# Editing a nanobody against a DinB-like protein

The binder covers a surface rich in tryptophans, arginines and histidines, formed by helices and neighbouring loops of a DinB-like domain-containing protein from Actinomycetota.

Target: MTIEFPAPTTPAADQAEVFVRYLDYYRETLLSKVAALPAAELRASRLPSGWTPLELVKHLRHVERRWIEWGFQGAPVDDPWADRRDDRWHVGPAESLEQLTAELRAQGEHTTAVARGTALDAIGRPGPRWDGADPASLERILFHLLQEYARHTGHIDIVAELTGGPTGE

Starting nanobody: EVQLQASGGGLVQPGGSLRLSCAASGIKLSEFIMSWYRQAPGKQREVVATIMGRSGRKYQDSVEGRFTISRDMAKNTVYLQMNSLKPEDTAVYFCNAEGESFFDDQYWGQGTQVTVSS

Folding the sequences together gives this model.
Amino acid sequence: MTIEFPAPTTPAADQAEVFVRYLDYYRETLLSKVAALPAAELRASRLPSGWTPLELVKHLRHVERRWIEWGFQGAPVDDPWADRRDDRWHVGPAESLEQLTAELRAQGEHTTAVARGTALDAIGRPGPRWDGADPASLERILFHLLQEYARHTGHIDIVAELTGGPTGE
Amino acid sequence: EVQLQASGGGLVQPGGSLRLSCAASGIKLSEFIMSWYRQAPGKQREVVATIMGRSGRKYQDSVEGRFTISRDMAKNTVYLQMNSLKPEDTAVYFCNAEGESFFDDQYWGQGTQVTVSS
């Protein structure tokens, strides 16, 4: 299902809903654009840096997981850097777009529940991510997630343009 | 300006120990992936150990059980404790800081020489 761009003139109940709508929009837009790429592009890289579209999808799920569960909630997280192997992003041969999409969407539901259930100025719990440093506020974490999604959707737009696929917002 | 200052290298006999230090300024360790790399003569630079938070440690197979990466958040410093050193551990050791995204800047310290010989 296509989510409308949450234009600044679209009413929202509060600031948390603004974050939720933008994050929902970008998650689904990124997933839609990746799904529209030719199958050969999903595991290929057009850059010397070597990243692939599937790696981007996996990375974004783990960015949310590291900042929400591991960071804000202070929860222990098994292998918080599971999106990496040998100093680069990594997707195993058995990890399909369908699986990675489902995992990203499930993570998005968790992030949304936290954003709706918690004051934006709440400070995160101490935990392994912070290791004695001051945790970030929920608002700062949500902004960080938003810029990650916006930036990486732009990267997928470039790949899509190079392959003749869909671009834009 | 980001600066990473590695120190603690030296000459040691096989079976000996060294502790490397990497003092960071211009970054907060909680926001970066910190790693130790090494480069032996004629070889490519390779990752030895990585730390991301209290529990996020990874090691190259050849050093697991002998090397320990740790950090001190108050001193903004990363350490590599190297025990049971072998001649094949001889290399220049570098510390590295990188962000979560592949597109984020990486920062490198100057190397410190570790030589393991009888």

All structures and binding outcomes here are computed, not measured, and may be mistaken. Numbering runs sequentially along each chain, without an antibody scheme. Each step edits the incumbent, the best design so far, and is compared with it. Edited residues belong to the binder, and their contact partners to the target.

## Step 1

What follows from Ile33→Ala, Arg54→Lys and Glu100→Arg?

Prediction: The variant ranks lower, with no reliable pose. In the starting design, CDR1's Ile33 rests against Trp81 and Arg84, CDR2's Arg54 pairs with Asp131, and CDR3's Glu100 forms a salt bridge with Arg66. Alanine offers less surface, and arginine at 100 may repel Arg66.

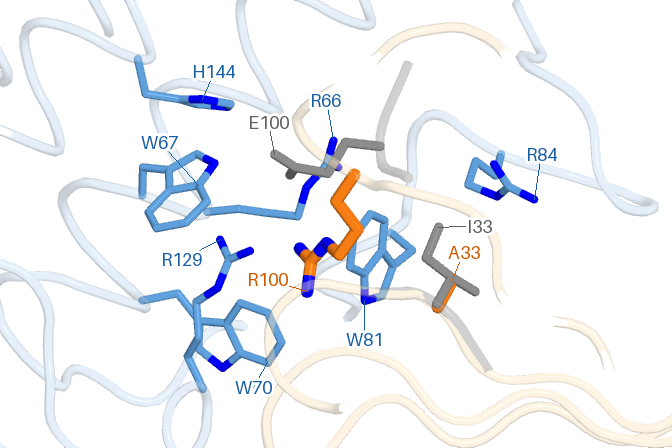
Glu100→Arg and Ile33→Ala laid onto the earlier pose near Arg66, Trp81 and Arg84, with old side chains gray, new ones orange and target residues blue. These views use one predicted model apiece and draw its polar contacts as dashes; the text follows the consensus of the predictions, so the two can differ.

## Step 2

How do Gly53→Asp, Ser101→Asp and Phe103→Leu fare?

Prediction: This design ranks far higher and becomes the incumbent. Gly53 and Ser101 only graze the target, whereas Asp53 meets Trp70 and hydrogen-bonds to Trp81, and Asp101 forms a salt bridge with Arg151 and a hydrogen bond with His152. Leu103 keeps phenylalanine's Trp51 contact and trades His155 for Trp89. The new polar bonds plausibly outweigh lost framework contacts with target Asp87, though no edit is isolated.

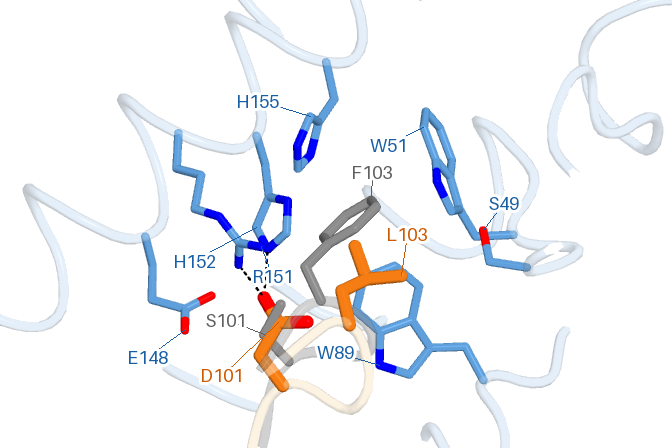
Ser101→Asp and Phe103→Leu among Trp51, Trp89, Arg151 and His152.

## Step 3

What comes of Ser30→Lys, Arg54→Lys and Glu98→Asp?

Prediction: The ranking is about level, so the incumbent stays. Position 30 loses its Trp130 contact, and 54 exchanges its Asp131 salt bridge for a backbone hydrogen bond. Asp98 still pairs with Arg84 but lies near negative Asp87. New binder contacts with Asp87 may offset these costs.

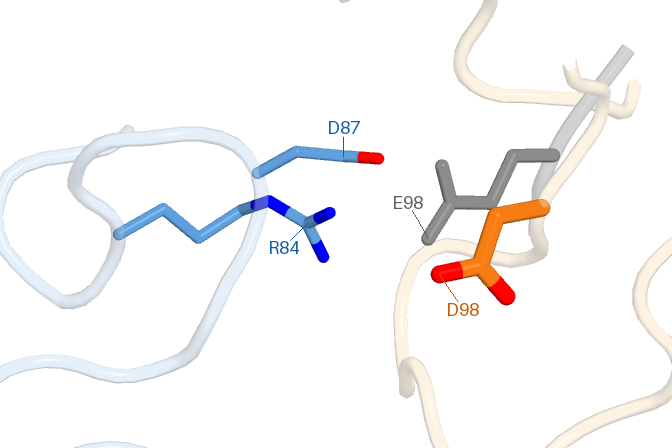
Glu98→Asp beside Arg84 and Asp87.

## Step 4

Where do Arg54→His, Phe102→Trp and Leu103→Ser leave the design?

Prediction: It ranks far lower and has no dependable pose. The incumbent's Phe102 and Leu103 both lie against Trp51 and Trp89. Serine removes hydrophobic surface there, tryptophan may crowd the loop, and mostly neutral histidine is a doubtful replacement for arginine beside Asp131.

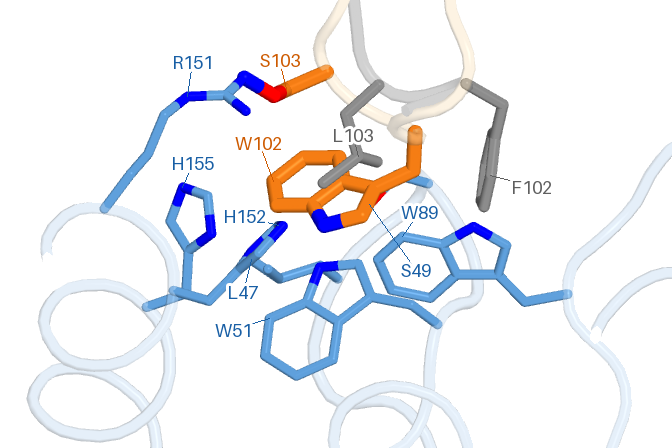
Phe102→Trp and Leu103→Ser near Trp51 and Trp89.

## Step 5

What is the effect of Asp53→Ser, Arg57→Lys and Asp101→Ser?

Prediction: The result ranks much lower, and its placement is uncertain. Arg57 has no lasting contact to lose, so the likelier cost is removing the aspartates that bond to Trp81, Arg151 and His152.

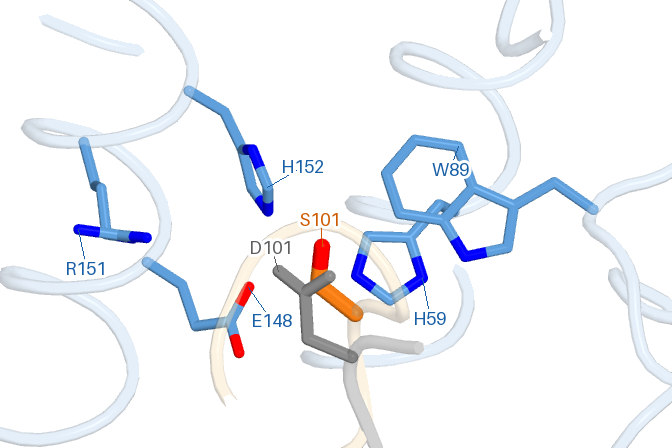
Asp101→Ser near Arg151 and His152.

## Step 6

What happens with Arg54→Glu and Asp101→Ser?

Prediction: The pair ranks far lower, without a trustworthy pose. Both original residues form salt bridges. Glutamate would face Asp131 with a like charge, and serine cannot balance Arg151's charge.

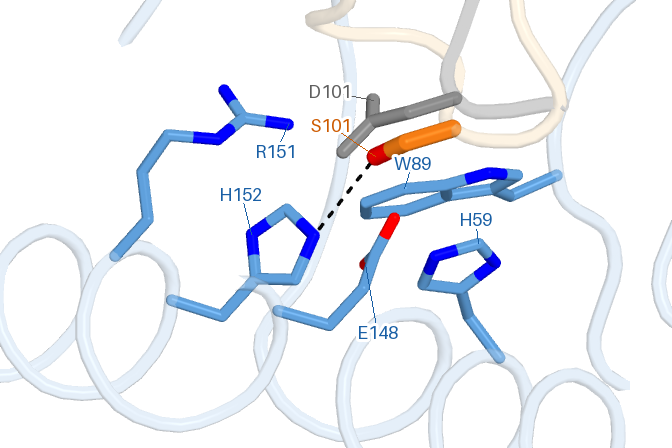
Asp101→Ser beside His59, Glu148 and Arg151.

## Step 7

How does the design respond to Glu98→Leu and Phe102→Arg?

Prediction: It ranks much lower, and no clear binding position emerges. Leucine cannot keep Glu98's salt bridge with Arg84. Arginine replaces a ring touching Trp51 and Trp89, perhaps unfavorably in an already arginine-rich region.

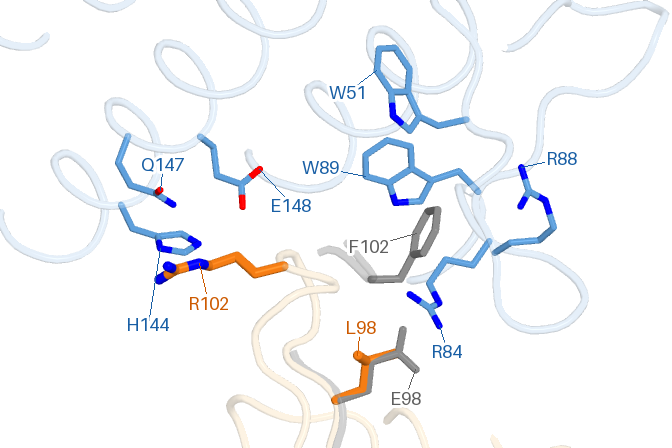
Phe102→Arg and Glu98→Leu laid onto the earlier pose near Arg84, Arg88 and Trp89.

## Step 8

What do Gly56→Asn and Phe102→Glu bring?

Prediction: Together they rank higher and give the new incumbent. Asn56 reaches Trp81, where glycine makes no steady contact. Glu102 gives up Trp51 and approaches the target's negative Glu55, but still touches Trp89 and hydrogen-bonds to its backbone. Binder Ser30 and Glu100 also gain bonds to Arg129, so the benefit may be distributed.

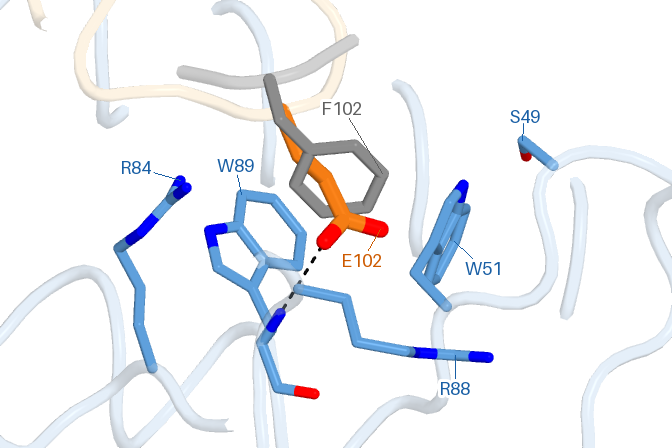
Phe102→Glu near Trp51, Arg88 and Trp89.

## Step 9

What results from Ser30→Ile, Arg54→Lys and Ser55→Arg?

Prediction: The ranking barely moves, and the incumbent is kept. Position 30 swaps a backbone hydrogen bond with Arg129 for contact with Trp130. Lys54 touches Asp131 without arginine's salt bridge, and neither residue at 55 engages the target steadily.

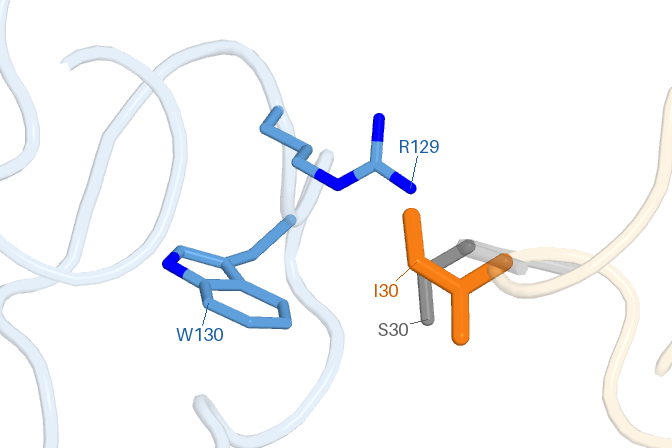
Ser30→Ile beside Arg129 and Trp130.

## Step 10

How do Ser30→Tyr and Asp101→Leu compare with the incumbent?

Prediction: They rank lower. Tyr30 keeps the Arg129 bond and adds contacts with Trp67, Trp130 and Ala133. Leu101 moves against His144 and Glu148, retaining a backbone hydrogen bond with His152 but losing the Arg151 salt bridge. Binder Glu102 picks up Arg151, apparently without making up the loss.

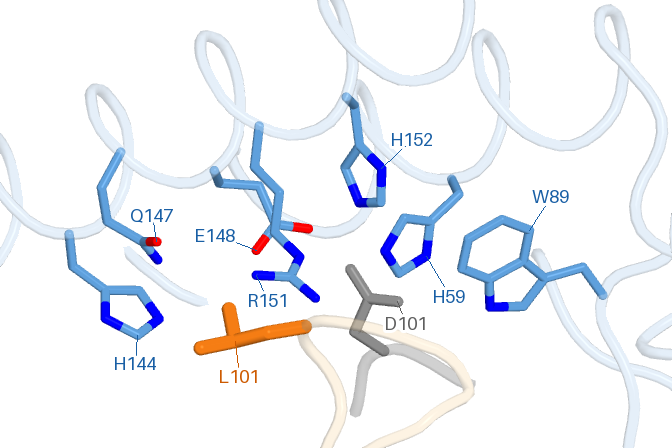
Asp101→Leu among His144, Glu148, Arg151 and His152.

## Step 11

What do Glu100→Ile and Asp101→Ser do?

Prediction: The design ranks far lower. Its pose shifts, and both new side chains merely brush the target. Gone are Glu100's bonds to Arg66, Arg129 and Trp67, and Asp101's to Arg151 and His152, suggesting that this acidic pair holds CDR3 in place.

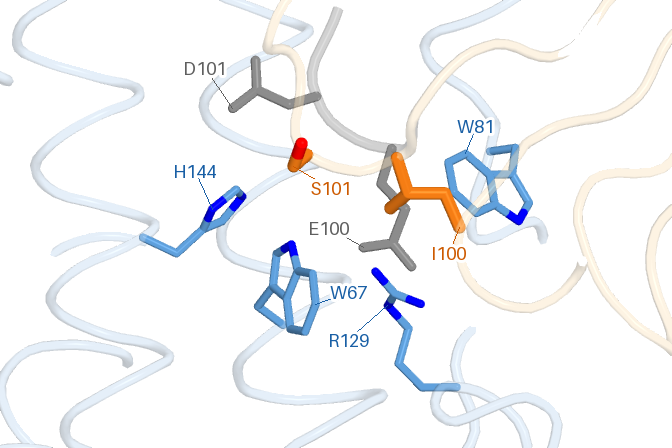
Asp101→Ser and Glu100→Ile near Trp67, Trp81 and Arg129, with the old binder laid onto the new pose.

## Step 12

Where do Glu100→Trp, Asp101→Asn and Glu102→Val rank?

Prediction: Far lower than the incumbent. Trp100 lies against Trp67, Trp81 and Arg129 but cannot form glutamate's salt bridges. Asn101 resembles aspartate without its charge and makes only glancing contacts, while Val102 loses Trp89. Added aromatic surface seems a poor substitute for the lost polar bonds.

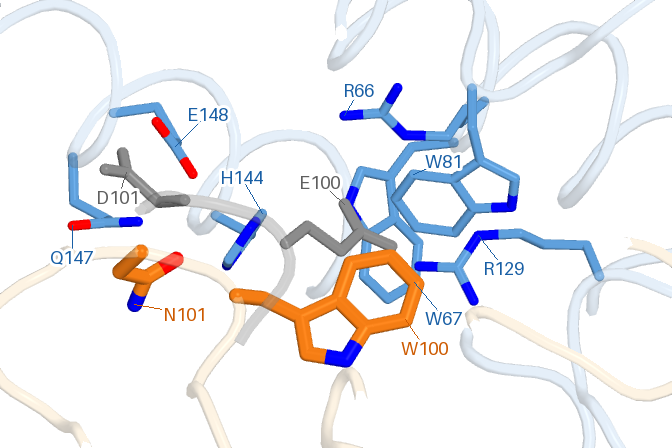
Asp101→Asn and Glu100→Trp near Arg66, Trp67, Arg129 and Glu148.

## Step 13

What follows from Asn56→Tyr, Leu103→Phe and Asp104→Ser?

Prediction: This combination ranks much lower and cannot be placed with confidence. Larger rings replace Asn56 beside Trp81 and Leu103 beside Trp51 and Trp89, possibly crowding them. Serine also removes Asp104's salt bridge with Arg151.

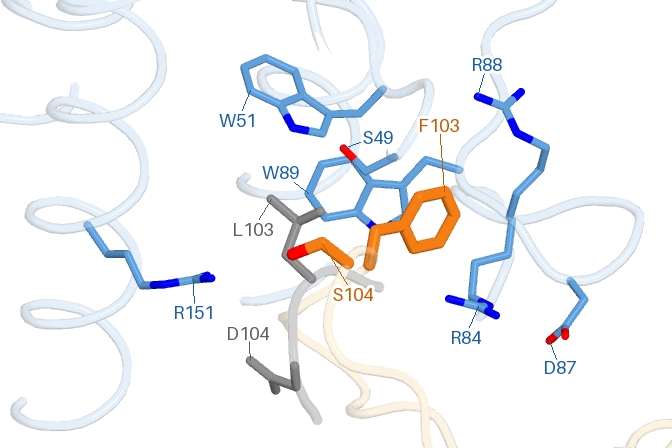
Leu103→Phe and Asp104→Ser near Trp51, Trp89 and Arg151.

## Step 14

How do Asn56→Lys and Leu103→Ser turn out?

Prediction: The variant ranks far lower, with an unresolved pose. Lysine brings length and charge to the Trp81 contact, while serine is probably too small and polar to replace leucine against Trp51 and Trp89. Either edit could be responsible.

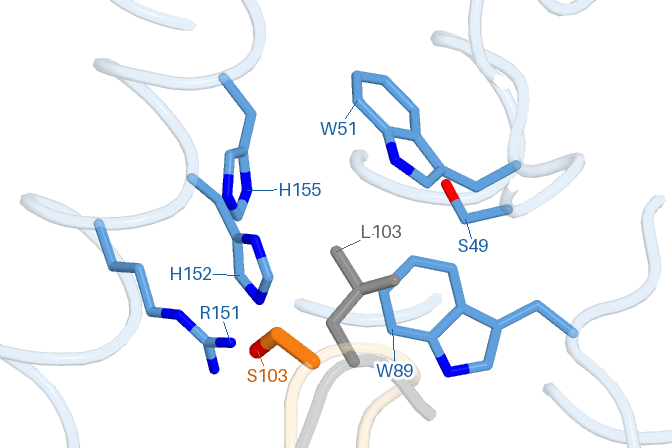
Leu103→Ser laid onto the earlier pose near Trp51 and Trp89.

## Step 15

What comes of Arg54→Lys, Glu98→Gln and Glu102→Pro?

Prediction: The trio ranks higher and is carried forward. Lys54 preserves the Asp131 salt bridge. Gln98 loses the one with Arg84, although binder Glu100 gains a backbone hydrogen bond there. Pro102 gives up glutamate's hydrogen bond but nestles against Arg88 and Trp89. It also removes the like charge near target Glu55 and may stiffen CDR3.

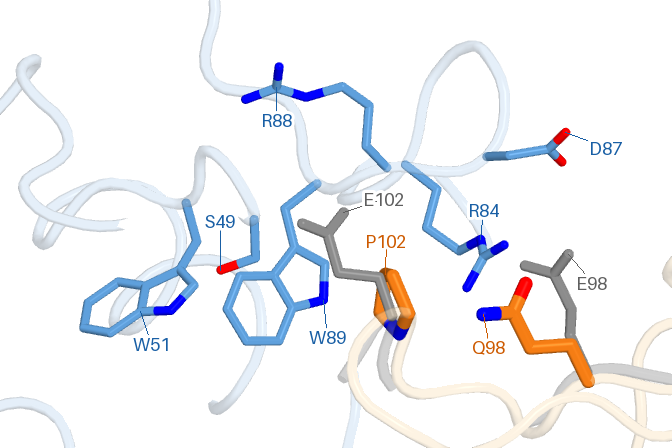
Glu102→Pro and Glu98→Gln near Arg84, Arg88 and Trp89.

## Step 16

What is the effect of Ser30→Arg, Lys54→Leu and Asp101→Glu?

Prediction: The design ranks lower. Arg30 leaves Arg129 and Trp130 for Asp131 and Ala133, and Leu54 has only a backbone hydrogen bond with Asp131. The longer Glu101 bonds to His59 and His152 but misses Arg151, while binder Glu100 loses Arg66. The missing salt bridges suggest that reach matters alongside charge.

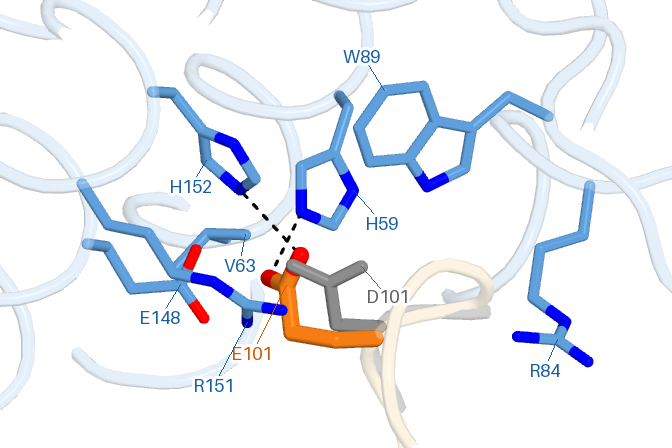
Asp101→Glu among His59, Arg151 and His152.

## Step 17

How do Lys54→Arg, Asp101→Met and Leu103→Phe fare?

Prediction: They rank far lower. Arg54 keeps the Asp131 pairing, which points to the other edits. Met101 touches Arg151 and His152 without aspartate's polar bonds. Phe103 keeps Trp51 and reaches Ser49 and His155, but loses Trp89 and the backbone hydrogen bond with Arg151.

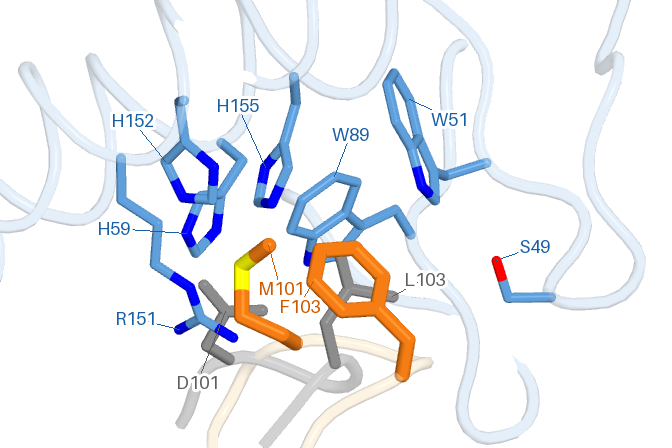
Asp101→Met and Leu103→Phe among Trp51, Trp89, Arg151 and His155.

## Step 18

What happens with Ile33→Trp, Asp53→Met and Pro102→Trp?

Prediction: The variant ranks much lower and lacks a credible pose. Tryptophans may overfill the spaces that Ile33 occupies beside Trp81 and Arg84, and Pro102 beside Arg88 and Trp89. Methionine is a poor stand-in for aspartate's hydrogen bond with Trp81.

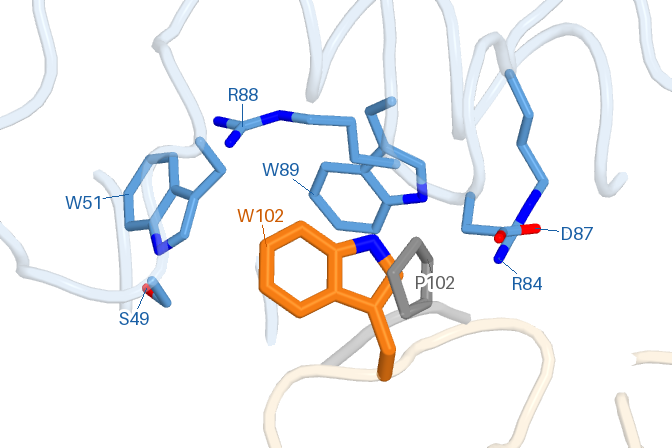
Pro102→Trp near Arg88 and Trp89.

## What this target wants

The best design comes from step 15 and ranks far higher than the start, with a confidently modelled interface. It carries Gly53→Asp, Arg54→Lys, Gly56→Asn, Glu98→Gln, Ser101→Asp, Phe102→Pro and Phe103→Leu.

Final nanobody: EVQLQASGGGLVQPGGSLRLSCAASGIKLSEFIMSWYRQAPGKQREVVATIMDKSNRKYQDSVEGRFTISRDMAKNTVYLQMNSLKPEDTAVYFCNAQGEDPLDDQYWGQGTQVTVSS

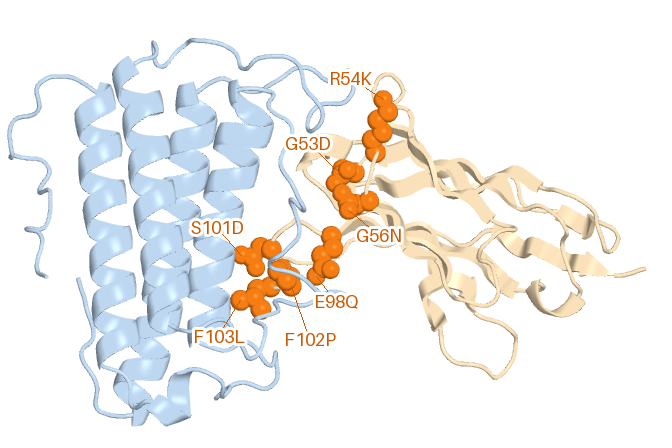
The whole final complex, with the target pale blue, the binder pale orange and side chains that differ from the start as orange spheres.

Because edits come in groups, each position's role is an inference. The predictions favor an acidic CDR3: Glu100 facing target Arg66 and Arg129, Asp101 facing Arg151 and His152, and Asp104 also pairing with Arg151. Beside these they favor compact nonpolar side chains, Pro102 and Leu103, against target Trp89, with leucine also reaching Trp51.

Around target Trp81, the preferred binder residues are hydrophobic Ile33 and Met52 and small polar Asp53 and Asn56. Lysine or arginine at 54 suits target Asp131. Position 30 tolerates some variety, and the salt bridge from 98 appears dispensable.

The predictions argue against removing the charge at 100 or 101, lengthening Asp101, shrinking Leu103 to serine, or giving up the positive charge at 54. Every variant that introduces a bulky aromatic at 33, 56, 100, 102 or 103 also ranks lower, despite the target's many tryptophans.